# A nanobody against a bacterial DUF1905 domain-containing protein

Target: MKPKTYTFKAKLWIYPGNTAWHFVTINKVLAKKINDDRMEPRGGWGSIPMTVSVGDTVWDTSIFWSKDGTFLLPIKNEVRKKEGIYADDTVHVTLATRHR

Starting nanobody, numbered sequentially along the chain: EVQLVESGGGLVQAGDSLRLSCTASGRTFSRYPMAWFRQAPGKEREFVSVILAPAGLTDYADSVRGRFSISADSAKNTVYLQMNSLKPEDTAVYYCAVARDILVFRKRDQLGDAHWGQGTQVTVSS

Structure prediction before any mutation:
């Protein structure tokens, strides 16, 4: 099965915690499309595995469900350093689904 | 229905180490945010640590950073808390929690949205 891809822009923000986790938010419209494209059993999973591309950097991670109907995508420090992106920047993101 | 079972608590001396385990049953929660909280007598339940295992992300309360380490074994649906260099002020009942939304653990009025274990007692004597 071919992976499905999604492209969007989102603002990078800092999670309120003691470690400065950085996320972009996948809006409700795109989150619904990602969920609708999935074929996962009910009672599923707090996260969806993804291959992510930002600028020249590609890496694997997961997106995490939020109760307001969005997903949160972590942007790890290594990627932020390489791509020169900081909190409040708009990030251009490509996601690809991963199997298992 | 999800059930969380903590284990590994006990009585230890200051400076000792202890490892807590929390196993989730009834559903697979290895892809969900999981956390440890603790509650000393007469005090509010306080955040200790959280893990987003699929993303390799962890966070800690400042009072335990550098001494405690959270980890997960997704195959066993289990989260661990390795507690090193224990101090008497670490004495508390330790609770495991799981939630669908990671922000639940950072907002006191949303803690009721998490699923909680029954707790395991850790007592550190001086």
């Amino acid at each position: 099965m071919k992976p499905k891809t999604y492209t969007f822009k989102a603002k990078l923000w800092i999670y309120p915690g003691n470690t400065a986790w950085h996320f972009v938010t996948i809006n409700k419209v795109l989150a619904k499309k990602i969920n609708d494209d999935r074929m996962e059993p009910r009672g599923g999973w707090g996260s969806i595995p993804m291959t992510v591309s930002v600028g020249d950097t590609v890496w694997d991670t997961s997106i995490f469900w939020s109760k307001d109907g969005t997903f949160l995508l972590p942007i790890k420090n290594e990627v932020r350093k390489k791509e020169g992106i900081y909190a409040d920047d708009t990030v251009h993101v490509t996601l690809a689904t991963r199997h298992r | 229905e999800v059930q969380l079972v903590e284990s590994g608590g006990g009585l230890v001396q200051a400076g000792d180490s202890l490892r807590l385990s929390c196993t989730a049953s009834g559903r697979t929660f290895s892809r969900y945010p999981m956390a440890w909280f603790r509650q000393a007598p007469g005090k509010e339940r306080e955040f200790v640590s959280v893990i987003l295992a699929p993303a390799g992300l962890t966070d800690y309360a400042d009072s335990v950073r550098g001494r405690f380490s959270i980890s997960a074994d997704s195959a066993k649906n289990t989260v661990y808390l390795q507690m090193n260099s224990l101090k008497p002020e670490d004495t508390a009942v330790y609770y495991c929690a799981v939630a669908r939304d990671i922000l639940v653990f950072r907002k006191r009025d949303q803690l009721g949205d998490a699923h909680w274990g029954q707790g395991t007692q850790v007592t550190v004597s001086s």

All structures and binding changes here are computed for each variant, not measured.

## CDR1 and CDR2 around the target's Ser47

From what the model says, Pro54Ser likely enhances binding over the starting design. The CDR2 proline packs against the target's Phe64, whereas serine hydrogen-bonds to the target's Ser47. That polar contact, which proline cannot make, plausibly explains the gain. It comes despite the binder's Asp101 losing a hydrogen bond to the target's Ser66. This variant becomes the incumbent.

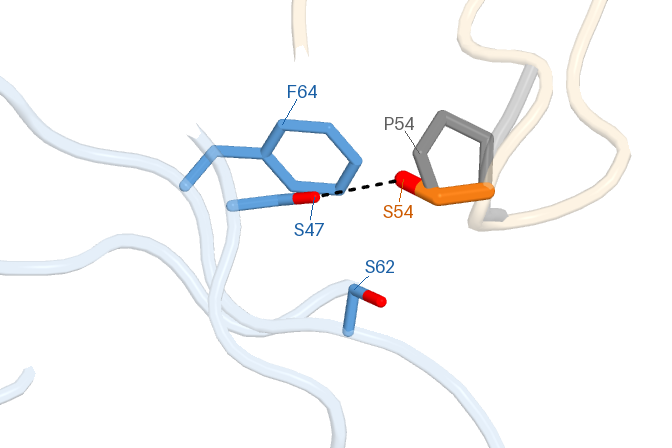
Pro54Ser, with the old side chain in gray, the new one in orange and the target's Ser47, Ser62 and Phe64 in blue. Each close-up shows one of several predicted models, with close polar atoms joined by dashes; the description keeps to bonds found in a majority of the models.

In the prediction, Tyr32Leu with Leu52Val appears to compromise binding. Position 32 in CDR1 still lies against the target's Trp45 and Gly46, and position 52 in CDR2 against its Trp21 and Phe64. However, the binder's Arg31 and Ser54 both lose hydrogen bonds to the target's Ser47. The smaller side chains may seat the loops differently, and fresh packing elsewhere seems not to compensate. Neither edit is kept.

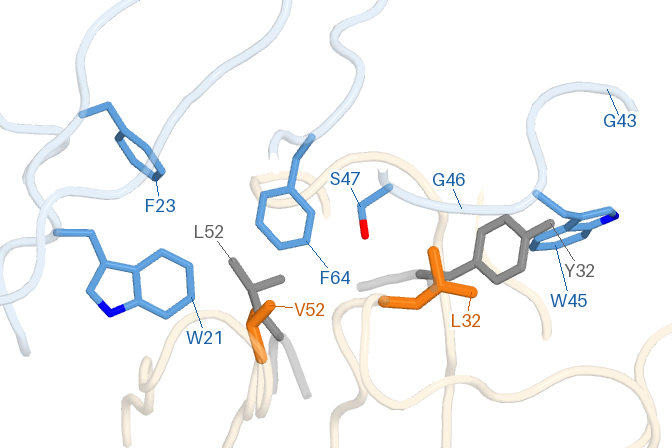
Tyr32Leu and Leu52Val, with the target's Trp21, Trp45, Gly46, Ser47 and Phe64.

Against the target, the variant with Ser54Arg, Asp59Asn and Ala99Trp is predicted to perform far worse than the incumbent. The binder shifts position. Arg54 still bonds to the target's Ser47, so that contact is not sufficient by itself. In CDR2, Asn59 keeps aspartate's hydrogen bonds to the backbone of the target's Asn18 and Thr19, but loses the bond to the Thr19 side chain and the packing on Asn18 and Trp21. Neutralizing the carboxylate may loosen this network. Position 99 in CDR3 has no lasting target contact either way, and the three effects cannot be separated.

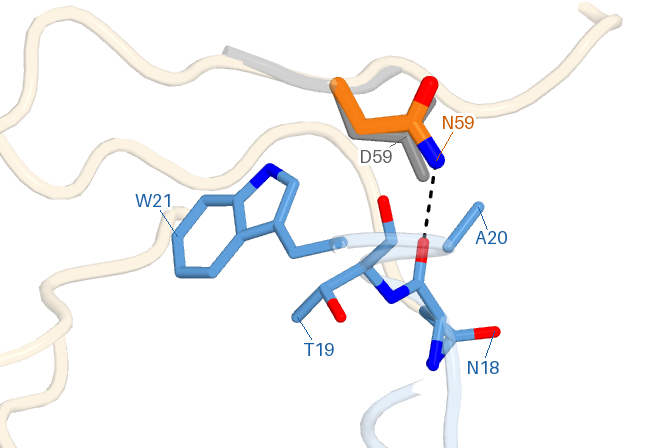
Asp59Asn with the target's Asn18, Thr19 and Trp21, the old binder laid onto the new pose.

## CDR2 against the target's Trp21 and Phe64

The model suggests that Ala55His with Thr58Phe greatly diminishes binding. It cannot place this variant reliably, so only the old contacts are known. The binder's Ala55 rests on the target's Phe64, and its Thr58 uses a backbone hydrogen bond to hold the target's Trp21. A ring at either position could crowd this close approach.

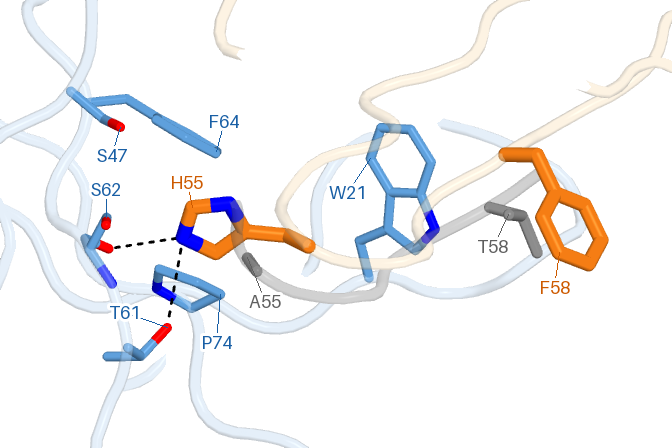
Ala55His and Thr58Phe, with the target's Trp21, Phe64 and Pro74.

Leu57Ile appears to compromise predicted binding severely. The CDR2 leucine packs against the target's Trp21 and Pro74, while the isoleucine variant finds no dependable binding arrangement. The two residues share size and hydrophobicity, but isoleucine branches nearer the backbone. Shape therefore seems to matter here, and the incumbent keeps Leu57.

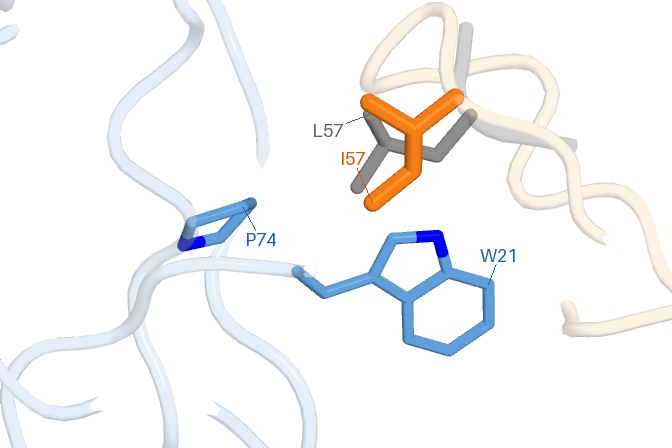
Leu57Ile, with the target's Trp21 and Pro74.

The variant combining Val50Phe, Ala99Trp and Arg100Leu is expected to fare far worse than the incumbent. Beforehand, the binder's Val50 touches the target's Trp21, its Arg100 lies against the target's Trp65, and its Ala99 has no regular partner. Afterward, the binder's placement is uncertain. Two added aromatic rings may be too much bulk, though losing the arginine could also matter.

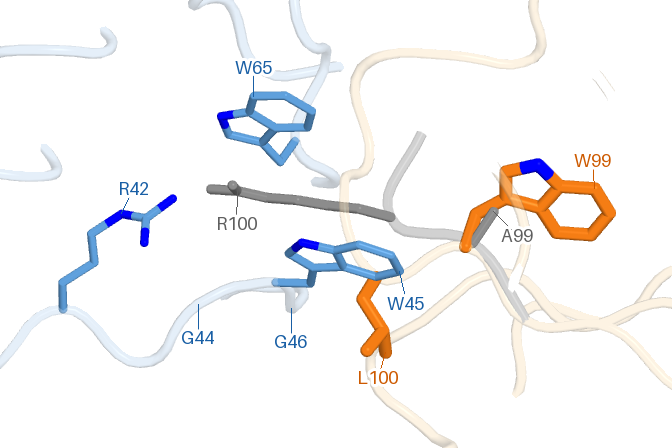
Arg100Leu and Ala99Trp near the target's Trp45 and Trp65, the variant laid onto the earlier design's pose.

By the model's account, Ser54Thr, Ala55Leu and Asp113Tyr together likely weaken binding sharply. The edits alter the binder's hydrogen-bond partner for the target's Ser47, enlarge the residue on the target's Phe64, and remove a CDR3 salt bridge to the target's Lys67. No trustworthy complex emerges to show which matters most.

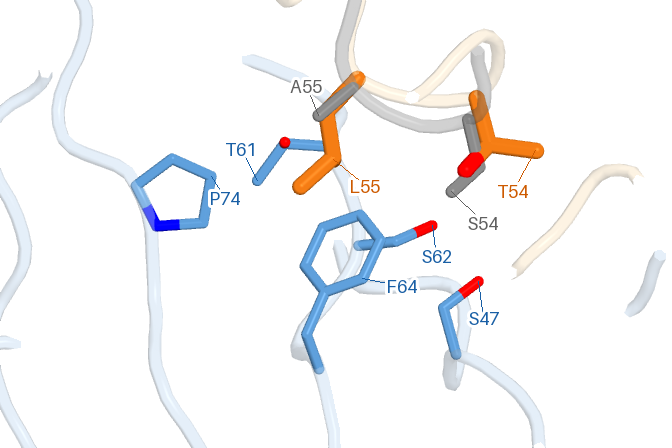
Ala55Leu and Ser54Thr near the target's Ser47 and Phe64, the variant laid onto the earlier design's pose.

Ser54Thr with Ala55Leu, leaving Asp113 in place, also appears to cut predicted binding steeply. The model again cannot settle the complex, so the CDR2 pair is enough without the loss of the salt bridge. Threonine retains a hydroxyl, but its extra methyl or the much larger leucine may not fit beside the target's Ser47 and Phe64. The incumbent keeps Ser54 and Ala55.

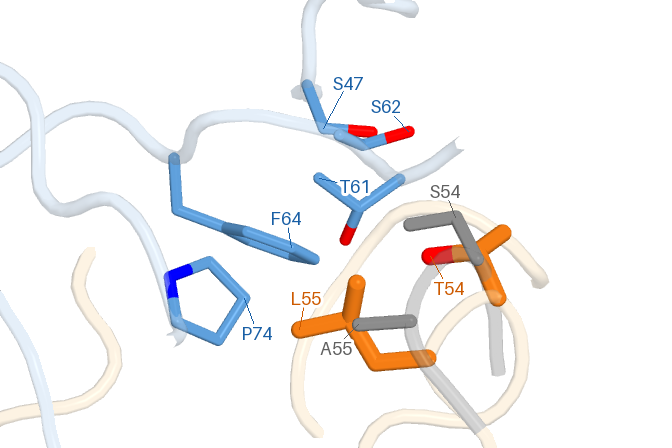
Ala55Leu and Ser54Thr, with the target's Ser47, Ser62 and Phe64.

## CDR3 beside the target's Tyr15 and Pro16

Against the target, the variant with Ile102Val and Lys107Phe is predicted to outperform the incumbent. Val102 keeps isoleucine's packing and backbone hydrogen bond with the target's Tyr15, but no longer reaches the target's Trp21. Lys107 has no consistent partner, whereas Phe107 packs on the target's Pro16. Aromatic rings pair well with proline, which offers one explanation, although neither edit is tested alone. Both enter the incumbent.

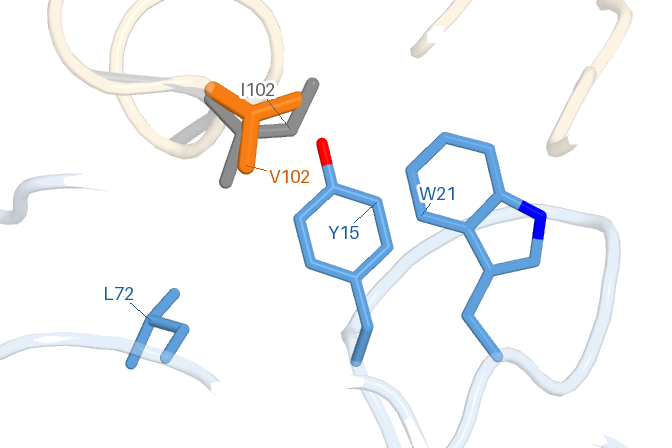
Ile102Val, with the target's Tyr15, Trp21 and Leu72.

## Positions 52 to 57 of CDR2

From what the model says, Leu52Trp, Ala55Leu and Phe105Lys likely diminish binding greatly. The variant has no reliable docked position. The binder's Leu52 and Ala55 both lean on the target's Phe64, with Leu52 also on Trp21, so enlarging both could overfill the space. Phe105 in CDR3 has no lasting target contact, and a lysine there might act through the loop's shape.

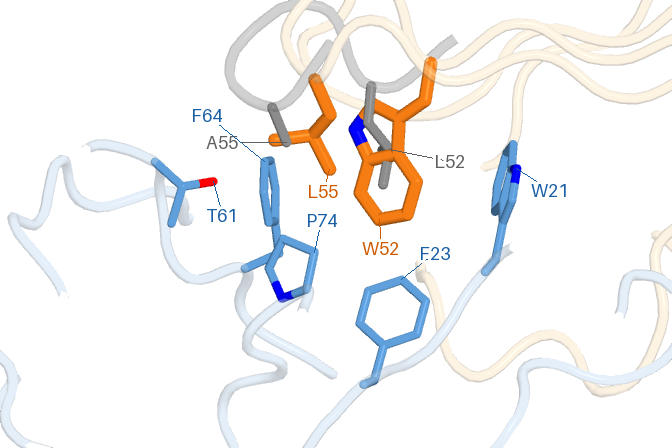
Leu52Trp and Ala55Leu, with the target's Trp21, Phe23 and Phe64.

The combination of Leu52Trp, Leu57Ile and Phe105Lys appears to reduce modelled binding drastically. It replaces both CDR2 leucines that contact the target's Trp21, and the complex is again unresolved. Leu57Ile has already caused a large predicted loss alone, so this variant says little about the other two edits.

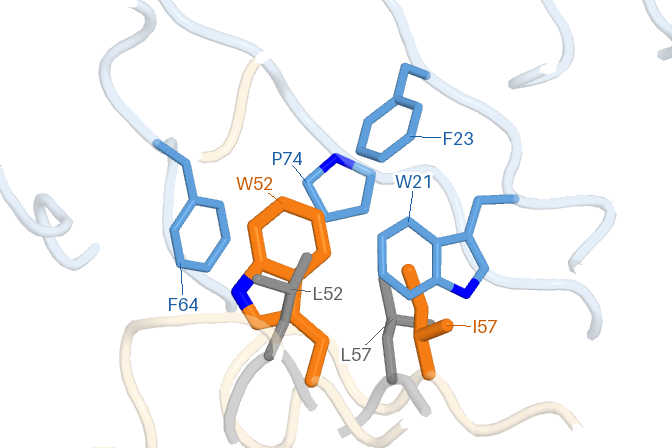
Leu52Trp and Leu57Ile, with the target's Trp21, Phe64 and Pro74.

Leu57Ile alone, now alongside Val102 and Phe107, is predicted to perform far worse than the incumbent. Leucine's packing on the target's Trp21 and Pro74 once more gives way to an uncertain placement. The CDR3 edits do not relieve the apparent need for leucine's shape.

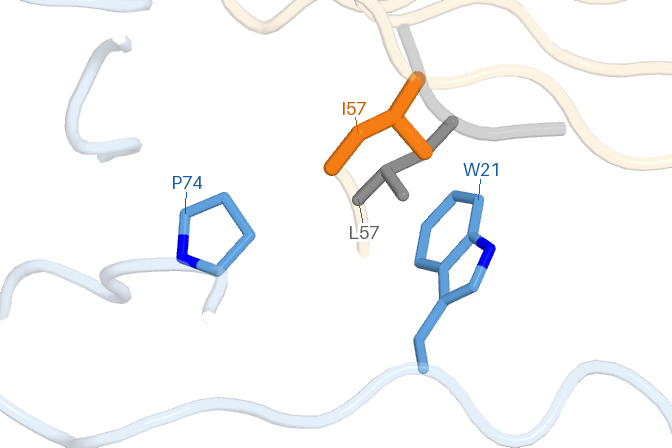
Leu57Ile, shown beside the target's Trp21 and Pro74.

## CDR3 along the target's Trp65 to Lys67, and the neighboring loops

The model indicates that Arg27Lys, Phe29Leu and Asp101Tyr likely enhance binding. In the incumbent, Asp101 hydrogen-bonds to the target's Ser66 and the backbone of its Lys67. Tyr101 instead lies across Trp65, Ser66 and Lys67, where a broad ring can cover more surface. The binder's Val102 trades its backbone bond with the target's Tyr15 for one with Trp65, and its Ser54 gains a bond to the target's Ser62.

In CDR1, Lys27 gives up arginine's bond to the backbone of the target's Gly43 and only grazes Trp45, while position 29 remains without a regular partner. Tyrosine is thus a plausible source of the gain, though it is not isolated. All three edits carry forward.

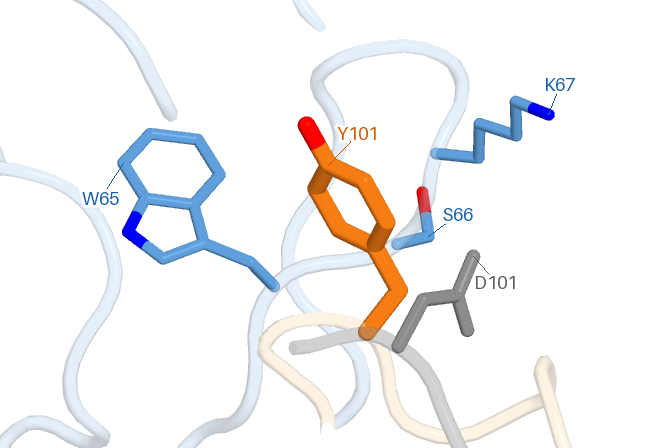
Asp101Tyr, with the target's Trp65, Ser66 and Lys67.

In the prediction, Leu52Ile with Tyr101Asp appears to compromise binding severely. The pair removes the ring along the target's Trp65 to Lys67 and reshapes the contact with its Trp21 and Phe64. The model finds no dependable complex. Earlier designs dock with Asp101, so the reversion need not be the whole cause.

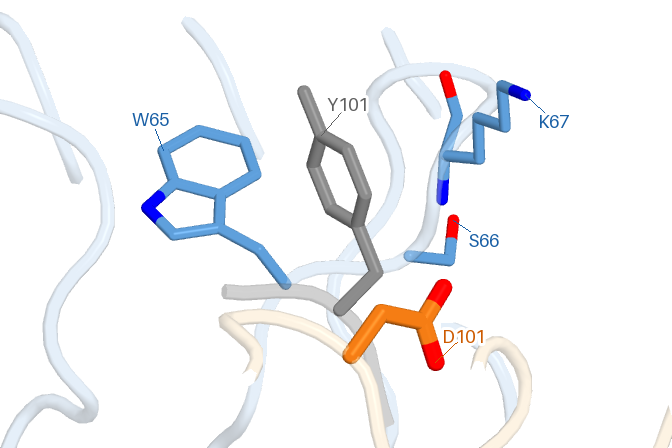
Tyr101Asp near the target's Trp65, Ser66 and Lys67, the variant laid onto the earlier design's pose.

The variant with Tyr101His and Arg106Ser is expected to do far worse than the incumbent. His101 touches the same target residues as tyrosine. Arg106 packs on the target's Tyr15 and Pro16 and bonds to the Pro16 backbone, whereas the short serine only brushes that loop. The binder's Asp59 and Tyr60 also lose hydrogen bonds to the target's Asn18 and Thr19. Arginine may help steady the whole target loop, though histidine could share responsibility.

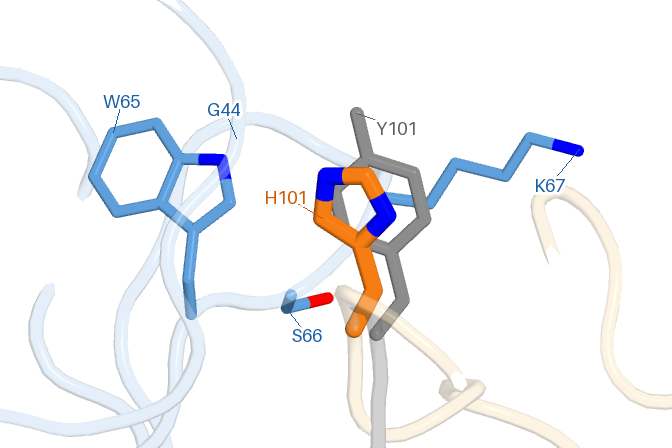
Tyr101His, with the target's Trp65, Ser66 and Lys67.

From what the model says, Leu52Ile alone likely diminishes binding greatly. Isoleucine still meets the target's Trp21 and Phe64. However, the binder's Ser54 loses its bonds to the target's Ser47 and Ser62, and its Arg106 loses packing on the target's Pro16. Branching near the backbone may displace CDR2, which would also fit the lost Ser54 bond in the variant containing Leu52Val. The incumbent stands.

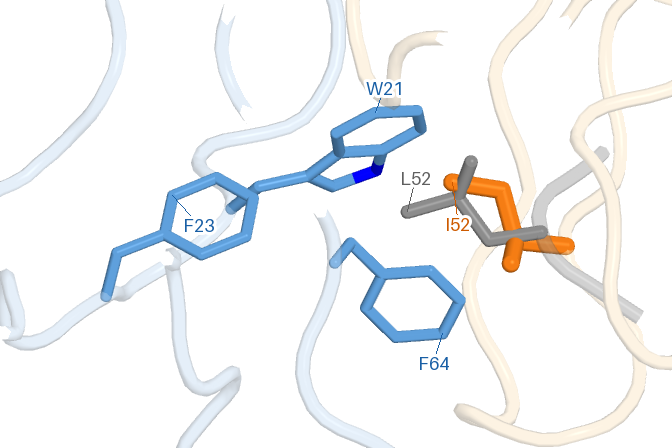
Leu52Ile, with the target's Trp21, Phe23 and Phe64.

## What this target wants

The best design carries Arg27Lys, Phe29Leu, Pro54Ser, Asp101Tyr, Ile102Val and Lys107Phe. It is predicted to bind far better than the start, with a confidently modelled interface.

Final sequence: EVQLVESGGGLVQAGDSLRLSCTASGKTLSRYPMAWFRQAPGKEREFVSVILASAGLTDYADSVRGRFSISADSAKNTVYLQMNSLKPEDTAVYYCAVARYVLVFRFRDQLGDAHWGQGTQVTVSS

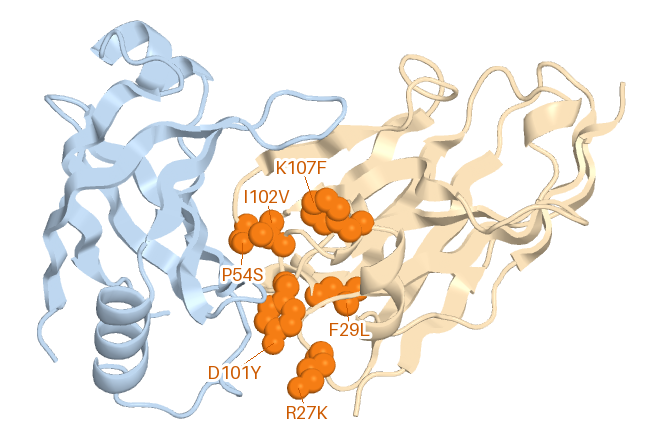
The final complex, with the target in pale blue, the binder in pale orange and side chains that differ from the start as orange spheres.

The predictions favor a closely fitted CDR2 over the target's Trp21, Phe64 and Pro74, with leucine at binder positions 52 and 57 and compact residues at 50 and 55. Serine at 54 suits the target's Ser47 and Ser62. The binder's Asp59, Tyr60 and Arg65 supply hydrogen bonds to the target's Asn18 and Thr19, while its Arg31 and Tyr32 hold the target's Trp45 to Ser47.

In CDR3, the predictions favor tyrosine at 101 along the target's Trp65 to Lys67, aliphatic residues at 102 and 103 near its Leu72, and a long arginine at 106 against its Tyr15 and Pro16. The binder's Asp113 keeps its salt bridge to the target's Lys67. These preferences rest on combined edits or retained contacts, so they are less certain. Phe107 is especially tentative, since its Pro16 contact does not persist in the final model.

The clearest edits to avoid are isoleucine at 52 or 57, each predicted to be very costly alone. Added bulk at 55 and tryptophan at 52 or 99 also accompany large predicted losses, though only in combination with other edits.